Target: HTH merR-type domain-containing protein, from bacteria: MKRYSIDTLIEILDVRPSFIKRLEQAEIILPMVQGKETFYTEYDIGMLLLAKDLKEMGINLAGIEVILEMRERMLTIRKEADDILYRLLKYIYENIKKDRRRWKTHER

Starting nanobody, numbered sequentially along the chain: EVQLVESGGGLVQPGGSLRLSCAASGVTGTPPIAGWFRQAPGKGREFVATHKYSGGNYRTNYADSVKGRFTISRDNAGNSVYLQMNSLRAEDTAVYYCLFIAKVYGSDELAAVYWGQGTQVTVSS

Computed backbone of the complex, before any changes:
């Protein structure tokens, strides 16, 4: 997993540290902490890029926070739906193979 | 699949010029960000320049150590990035890496960062 420092993000994205800090305070950006070192991932870069695009569209910071929070909630709902679908498919698969026999080792 | 191909490095005397090129293939649309970093032996990777498209315009940013000597640009499609290096100095000797940040449509990650393999620039008498 590629790690990026805050200085690298500022240089690449041309954003103020306060912009990043505001999104961290809103828990929209969750930097990783290892020891005393804080670093960011490609996911954080994507979120920051989206936030910057919204700002350039004229959306104020409060609105950006709402939009990004709503996005995160929608992704959580989708992930939960995917998990439910996976569990259902696993259940169907196990029941189609007939009751597992002690001596059979096919498909698990 | 995105691939980056860097070229243009080499050996040059102080005061000379080189032009680095980096071509991205497999990228959908114009990457919002392209740039260059460099790494001298035994040192960390250092920012050199970025080229950012936003709102139909572009902005460039340079490290203070190269400002006025280096110029970053892109082709019309935005999938190739160039670094024109003039008035080269010994301290510019490094491996230069290109960078693209692309938006990833239909993905939870939203963006991907692509790094080149690097091209050597050596400034020596």
């Amino acid at each position: 997993m590629k790690r990026y420092s805050i200085d690298t993000l500022i240089e690449i994205l041309d954003v103020r540290p306060s912009f990043i800090k505001r999104l961290e305070q809103a828990e929209i950006i969750l930097p990783m902490v290892q020891g005393k070192e804080t670093f960011y991932t490609e996911y954080d870069i994507g979120m920051l890029l989206l936030a910057k695009d919204l700002k350039e569209m004229g959306i104020n910071l409060a609105g950006i926070e709402v939009i990004l929070e709503m996005r995160e909630r929608m992704l959580t709902i989708r992930k939960e739906a995917d998990d439910i679908l996976y569990r259902l498919l696993k259940y169907i698969y196990e029941n189609i193979k007939k009751d597992r026999r002690r001596w059979k080792t096919h498909e698990r | 699949e995105v691939q980056l191909v860097e070229s243009g490095g080499g050996l040059v005397q102080p005061g000379g010029s080189l032009r680095l090129s980096c071509a991205a293939s497999g990228v959908t649309g114009t990457p919002p960000i392209a740039g260059w970093f460099r790494q001298a032996p035994g040192k960390g990777r250092e920012f050199v320049a970025t080229h950012k498209y936003s709102g139909g315009n572009y902005r460039t940013n340079y490290a203070d150590s190269v400002k006025g000597r280096f110029t970053i640009s892109r082709d019309n499609a935005g999938n190739s990035v160039y670094l024109q290096m003039n008035s080269l100095r010994a301290e510019d000797t490094a491996v230069y890496y290109c960078l693209f940040i692309a938006k990833v449509y239909g993905s939870d990650e939203l963006a991907a960062v692509y790094w080149g393999q690097g091209t050597q620039v050596t400034v020596s008498s």

Nothing here is measured: all structures and outcomes are computed predictions.

## Candidate 1

Problem: Is the L110E version predicted to bind better than the baseline, the starting nanobody?

Solution: No, it is far poorer. In CDR3, L110 packs against the target's G46, M47 and R71, while the glutamate variant finds no reliable binding position. Burying a charge on this partly nonpolar patch is probably costly.

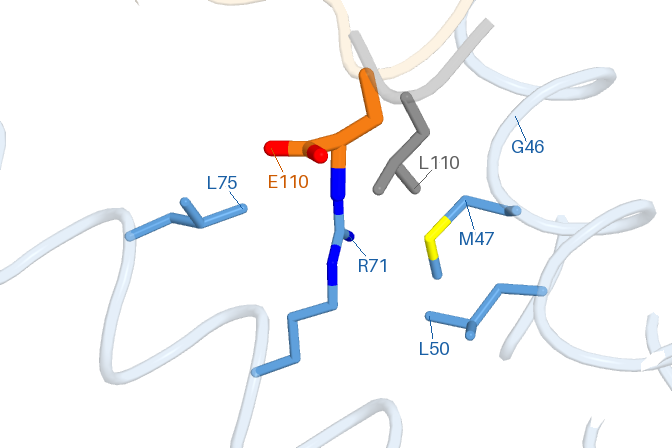
L110E near target G46, M47 and R71, with old side chains gray, new ones orange and target residues blue. Each close-up shows one of several predicted models, with close polar atoms joined by dashes; some don't hold up in repeat predictions, and the text doesn't count them.

## Candidate 2

Problem: Does T50Y+A112N improve predicted binding?

Solution: It appears not; binding worsens greatly. T50 in CDR2 rests on target I12, and A112 in CDR3 grazes target E42. The variant's placement is uncertain. Tyrosine may crowd I12, but neither substitution is tested alone.

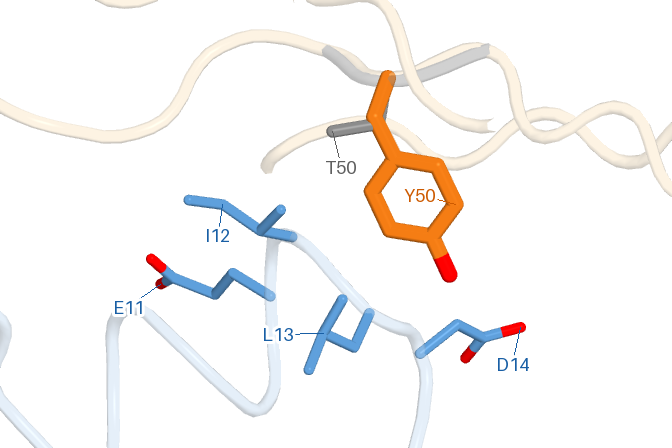
T50Y near target E11 and I12, with the variant overlaid on the earlier pose.

## Candidate 3

Problem: Is S54G+V113I expected to bind worse than the baseline?

Solution: Yes, it is worse. Glycine removes the CDR2 hydroxyl that hydrogen-bonds to target E56, and isoleucine enlarges a CDR3 side chain lying against target Y4 and E42. Either could matter, and no dependable complex emerges to separate them.

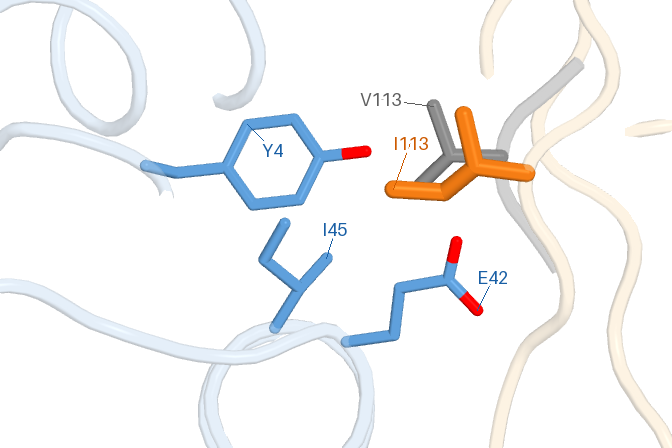
V113I near target Y4, E42 and I45.

## Candidate 4

Problem: Is the I33W+A112L version a better binder in the model?

Solution: No, it is poorer. I33 in CDR1 sits against target I12 and L13, where tryptophan may be too bulky. Position 112 grows too, and the variant docks too uncertainly to assign blame.

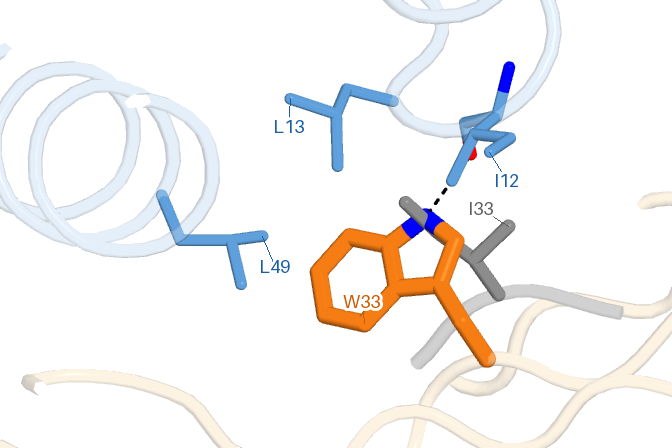
I33W near target I12, L13 and L49.

## Candidate 5

Problem: Is predicted binding improved by S54K+A111T?

Solution: It appears not; binding worsens. Lysine replaces the serine bonded to target E56, and threonine adds bulk where A111 in CDR3 skims target E42, G46 and L49. Without a trustworthy pose, the cause stays open.

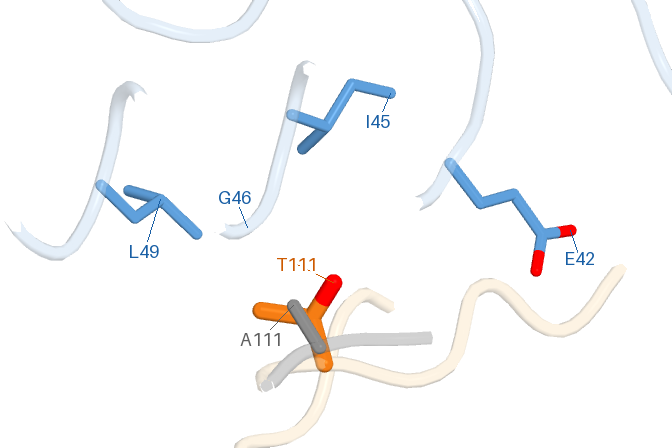
A111T near target E42, G46 and L49.

## Candidate 6

Problem: Is I33F+V113L predicted to bind worse than the baseline?

Solution: Yes, it is worse. F33 keeps target I12 but loses L13. L113 reaches target I45 but gives up the backbone hydrogen bond to E42. The binder's K103 also loses its salt bridge with target D53, suggesting that the larger side chains shift the fit.

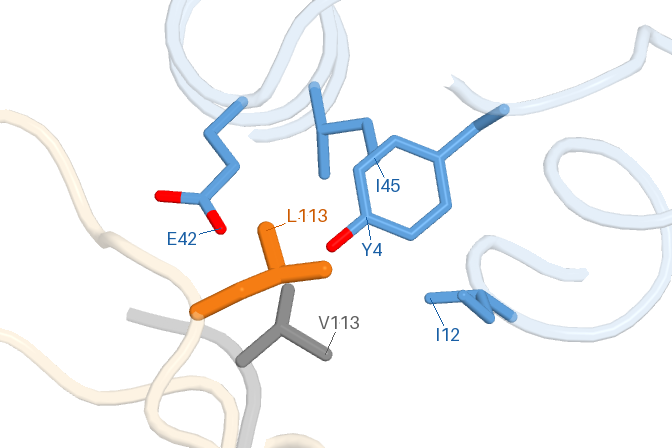
V113L near target Y4, E42 and I45.

## Candidate 7

Problem: Is the G55L+E109Q version expected to be a better binder?

Solution: Yes, it is better, and becomes the baseline. In CDR2, leucine packs against target E56, which glycine only brushed. In CDR3, E109 had no stable contact, whereas neutral glutamine hydrogen-bonds to target E42, an acid that would repel glutamate. Both may contribute.

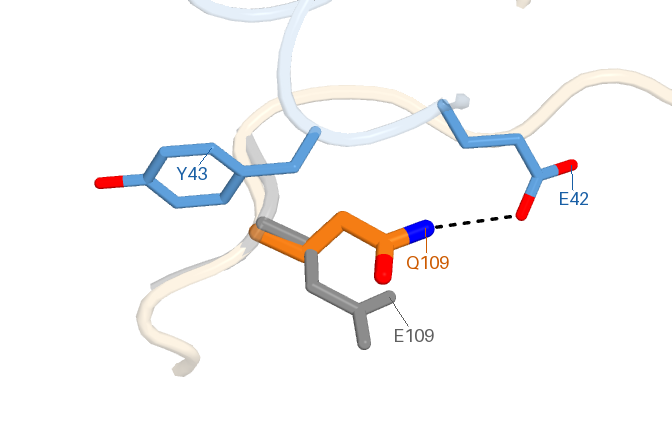
E109Q near target E42 and Y43.

## Candidate 8

Problem: Does I33R+I101W improve binding in the model?

Solution: It appears not; binding worsens sharply. Both isoleucines cover target I12, with I33 also touching L13 and I101, in CDR3, touching I45. The variant has no convincing pose, perhaps because a charge and a large ring suit this hydrophobic patch badly.

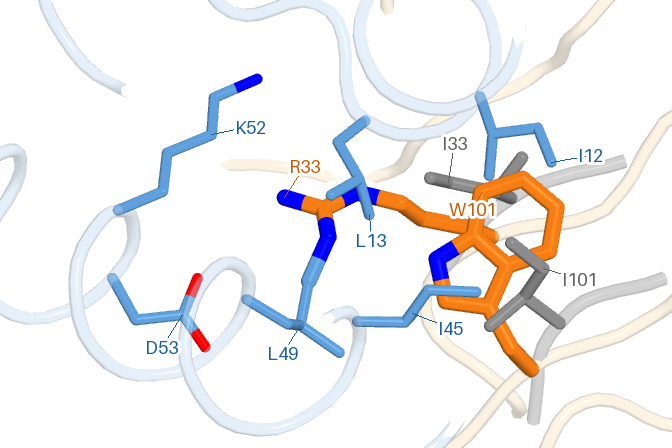
I33R+I101W near target I12, L13, I45 and L49.

## Candidate 9

Problem: Is K52I+G56T predicted to bind worse than the baseline?

Solution: No, it is better, and both substitutions are kept. The binder's K52 in CDR2 bonded to target E56 and the L13 backbone, but lay near the target's own K52. Isoleucine trades those bonds for packing on target L13 and D14, and removes the like-charge pairing, a plausible benefit. Binder T56 makes no lasting contact here.

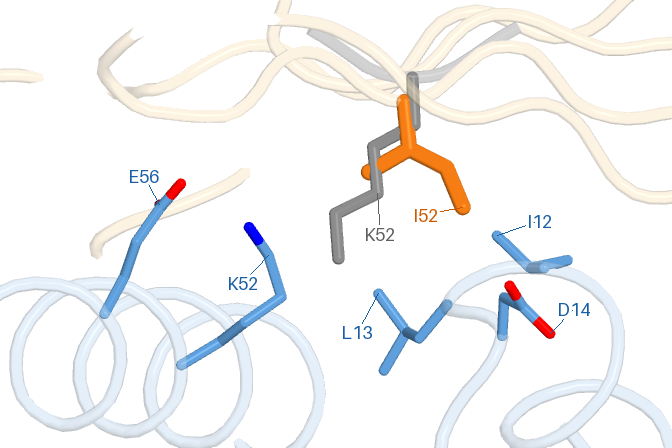
K52I near target L13, D14, K52 and E56.

## Candidate 10

Problem: Is the I33T+V104N version a better binder by prediction?

Solution: Yes, it is better, and becomes the baseline. Threonine gives up contact with target L13 and L49, but still packs on I12 and hydrogen-bonds to its backbone. The binder's P32 now meets L49. Position 104 in CDR3 has no steady contact either way, so T33 is the likelier, though unproven, contributor.

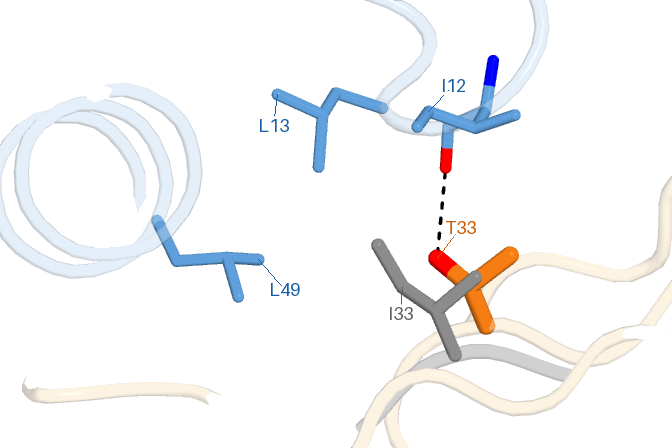
I33T near target I12, L13 and L49.

## Candidate 11

Problem: Is modelled binding improved by T50K+A111V?

Solution: It appears not; binding worsens greatly. K50 gains a salt bridge with target D14 but leaves I12, while V111 presses on target I45 and G46. Binder I52 loses I12, I101 loses I45, and V113 loses its bond to target E42. The added bulk seems to disturb the central packing.

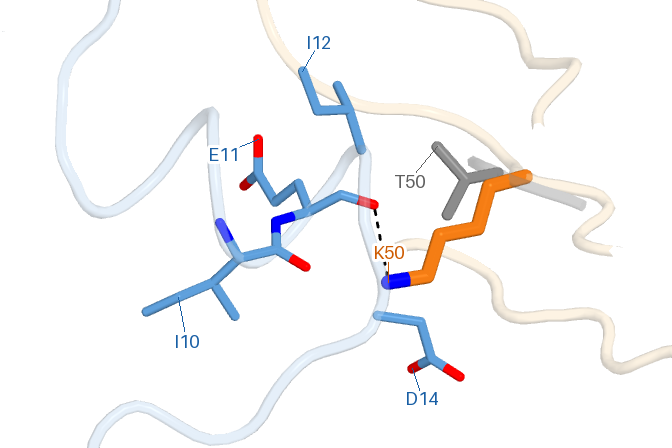
T50K near target E11, I12 and D14.

## Candidate 12

Problem: Is Y53T expected to bind worse than the baseline?

Solution: No, it is about equivalent, and is not kept. Neither residue at this CDR2 position contacts the target steadily. Binder L99 slips off target I12 without evident cost.

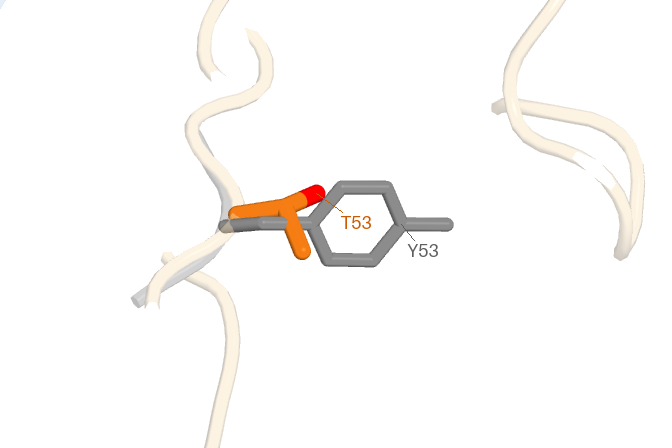
Y53T, with no target residue close enough to draw.

## Candidate 13

Problem: Is the P32W+V113L version predicted to be a better binder?

Solution: No, it is poorer. Tryptophan in CDR1 loses proline's contact with target L49, and neighboring T33 comes away from target I12. L113 keeps valine's packing partners but again lacks the backbone bond to target E42. Both may be too large.

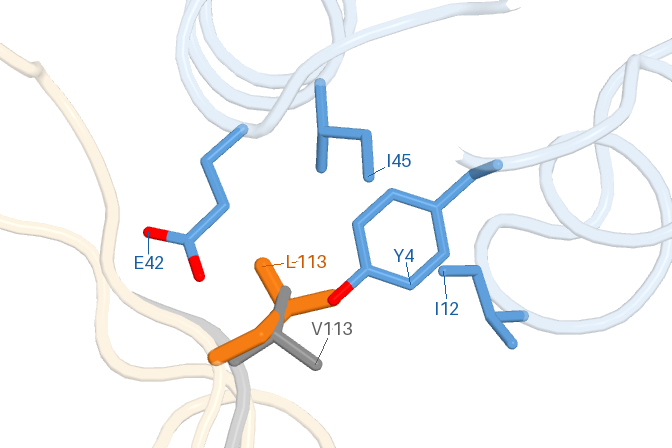
V113L near target Y4, E42 and I45.

## Candidate 14

Problem: Does L55K+L110D improve computed binding?

Solution: It appears not; binding worsens. K55 keeps the backbone bond to target E56 but loses leucine's packing on E56 and M57. D110 forms a salt bridge with target R71 yet abandons M47 and L50. The ion pair apparently cannot repay the lost packing.

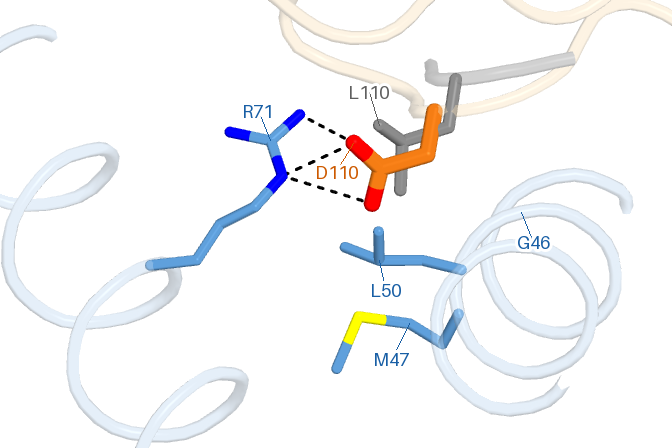
L110D near target M47, L50 and R71.

## Candidate 15

Problem: Is T33Y+L110W predicted to bind worse than the baseline?

Solution: Yes, far worse. Tyrosine reaches target L13 and L49 but forfeits threonine's packing and hydrogen bond at I12. Tryptophan loses target M47, and binder L55 loses its bond to target E56. Large rings probably fit one or both sites poorly.

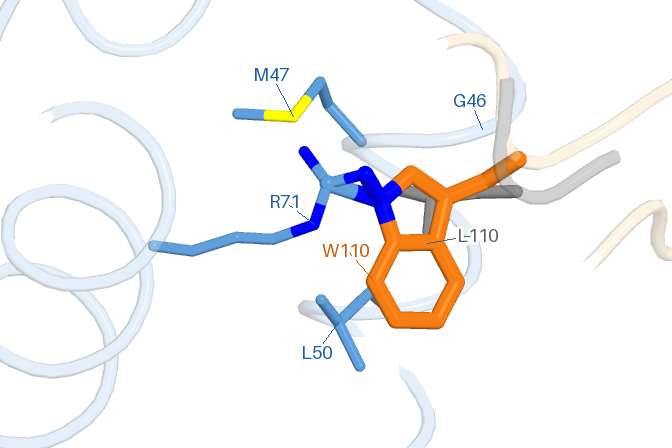
L110W near target G46, M47, L50 and R71.

## Candidate 16

Problem: Is the A112V version a better binder in the model?

Solution: No, the two are on par, so the baseline stands. Valine, like alanine, only grazes target E42, suggesting that this position has little to grip.

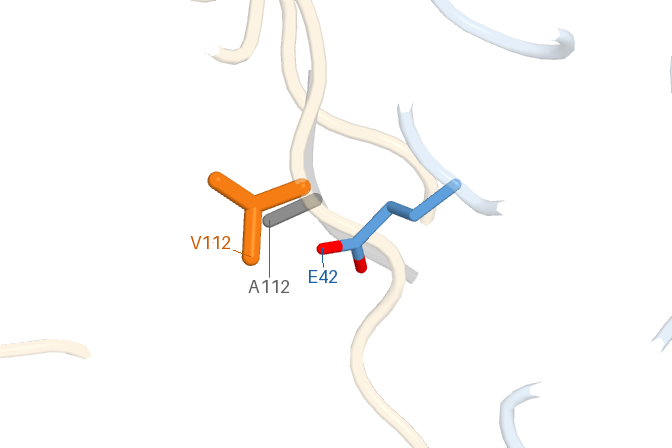
A112V near target E42.

## Candidate 17

Problem: Is predicted binding improved by P32V?

Solution: It appears so, and valine is kept. It packs on target L49 as proline did, while binder T56, over in CDR2, gains backbone and side-chain hydrogen bonds to target E56. Removing proline's constraint may let the loops settle differently, though the local contact alone does not explain the gain.

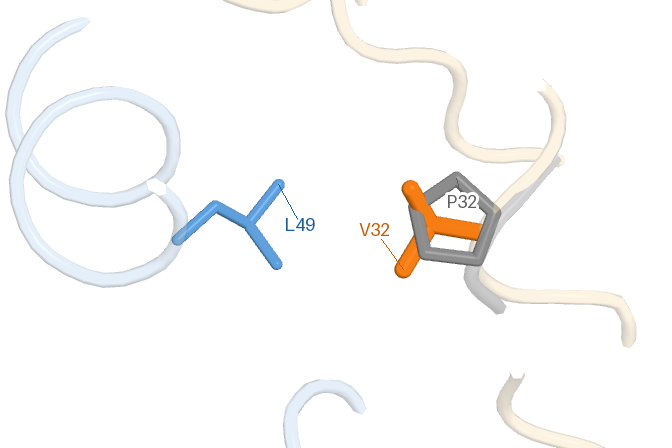
P32V near target L49.

## Candidate 18

Problem: Is I52V+L99I expected to bind worse than the baseline?

Solution: No, it is about equivalent, and the baseline stays. V52 holds target L13 and D14 but loses I12, which I99 in CDR3 still covers. Binder N61 gains a hydrogen bond to D14. These conservative hydrophobic swaps seem tolerated.

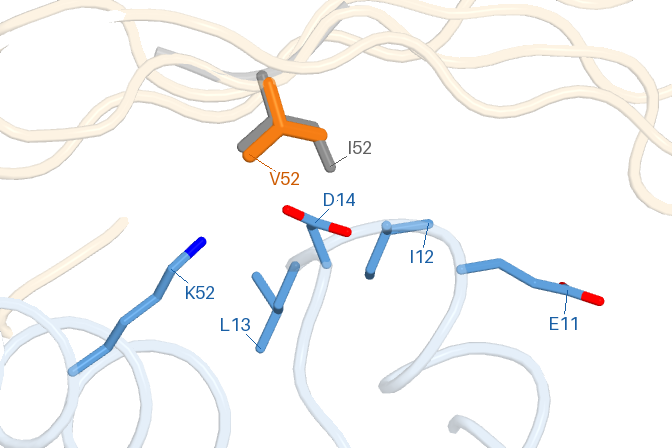
I52V near target I12, L13 and D14.

## Candidate 19

Problem: Is the D108E+L110I version predicted to be a better binder?

Solution: No, they are on par, and neither substitution is kept. The longer CDR3 acid moves its salt bridge from target R78 to K79 and packs on L75. I110 retains target G46, L50 and R71 but loses M47. Binder Y105 and V113 shed hydrogen bonds while Q109 gains one, so the changes may roughly cancel.

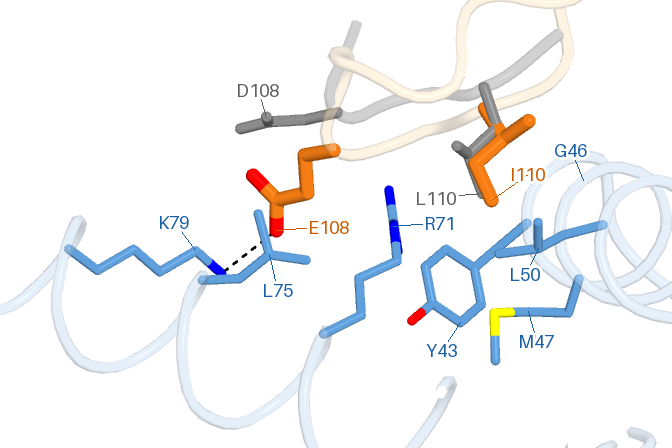
D108E+L110I near target G46, L50, R71, L75 and K79.

## What the target wants

The best design is candidate 17, carrying P32V+I33T+K52I+G55L+G56T+V104N+E109Q. It is predicted to bind far better than the start, with a confidently modelled interface.

Final sequence: EVQLVESGGGLVQPGGSLRLSCAASGVTGTPVTAGWFRQAPGKGREFVATHIYSLTNYRTNYADSVKGRFTISRDNAGNSVYLQMNSLRAEDTAVYYCLFIAKNYGSDQLAAVYWGQGTQVTVSS

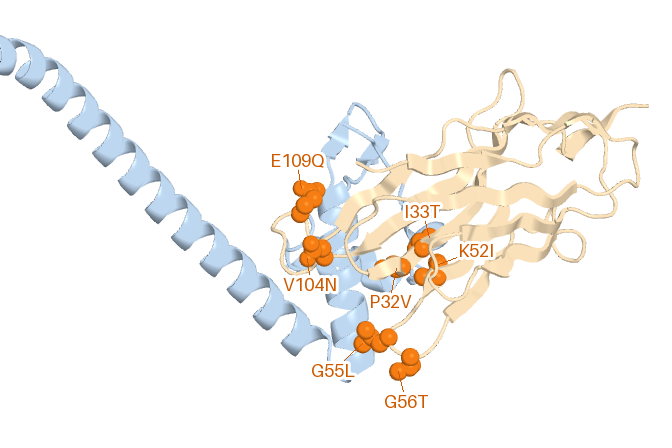
The final complex, with the target pale blue, the binder pale orange and side chains that differ from the start as orange spheres.

The predictions favor close, mostly hydrophobic packing around target I12, supplied by binder F37, I52, L99 and I101, with a small T33 that also bonds to the I12 backbone. They favor medium-sized aliphatic side chains nearby: valine at 32 against target L49, leucine or isoleucine at 110 against target G46, L50 and R71, and valine at 113 beside W115 on target Y4.

Polar contacts surround this packing. Binder S54, L55 and T56 hydrogen-bond to target E56, with L55 also covering M57. Binder T50 bonds to the target's E11 backbone, and Y105 to target L49, L50 and D53. Salt bridges join binder R59, K103 and D108 to target D14, D53 and R78, respectively.

The predictions disfavor charge at binder position 110. Large rings at 32, 33 or 110, and extra bulk at 50, 111 or 113, also look best avoided, although those lessons come from paired substitutions. A new salt bridge does not appear to be worth the loss of close packing.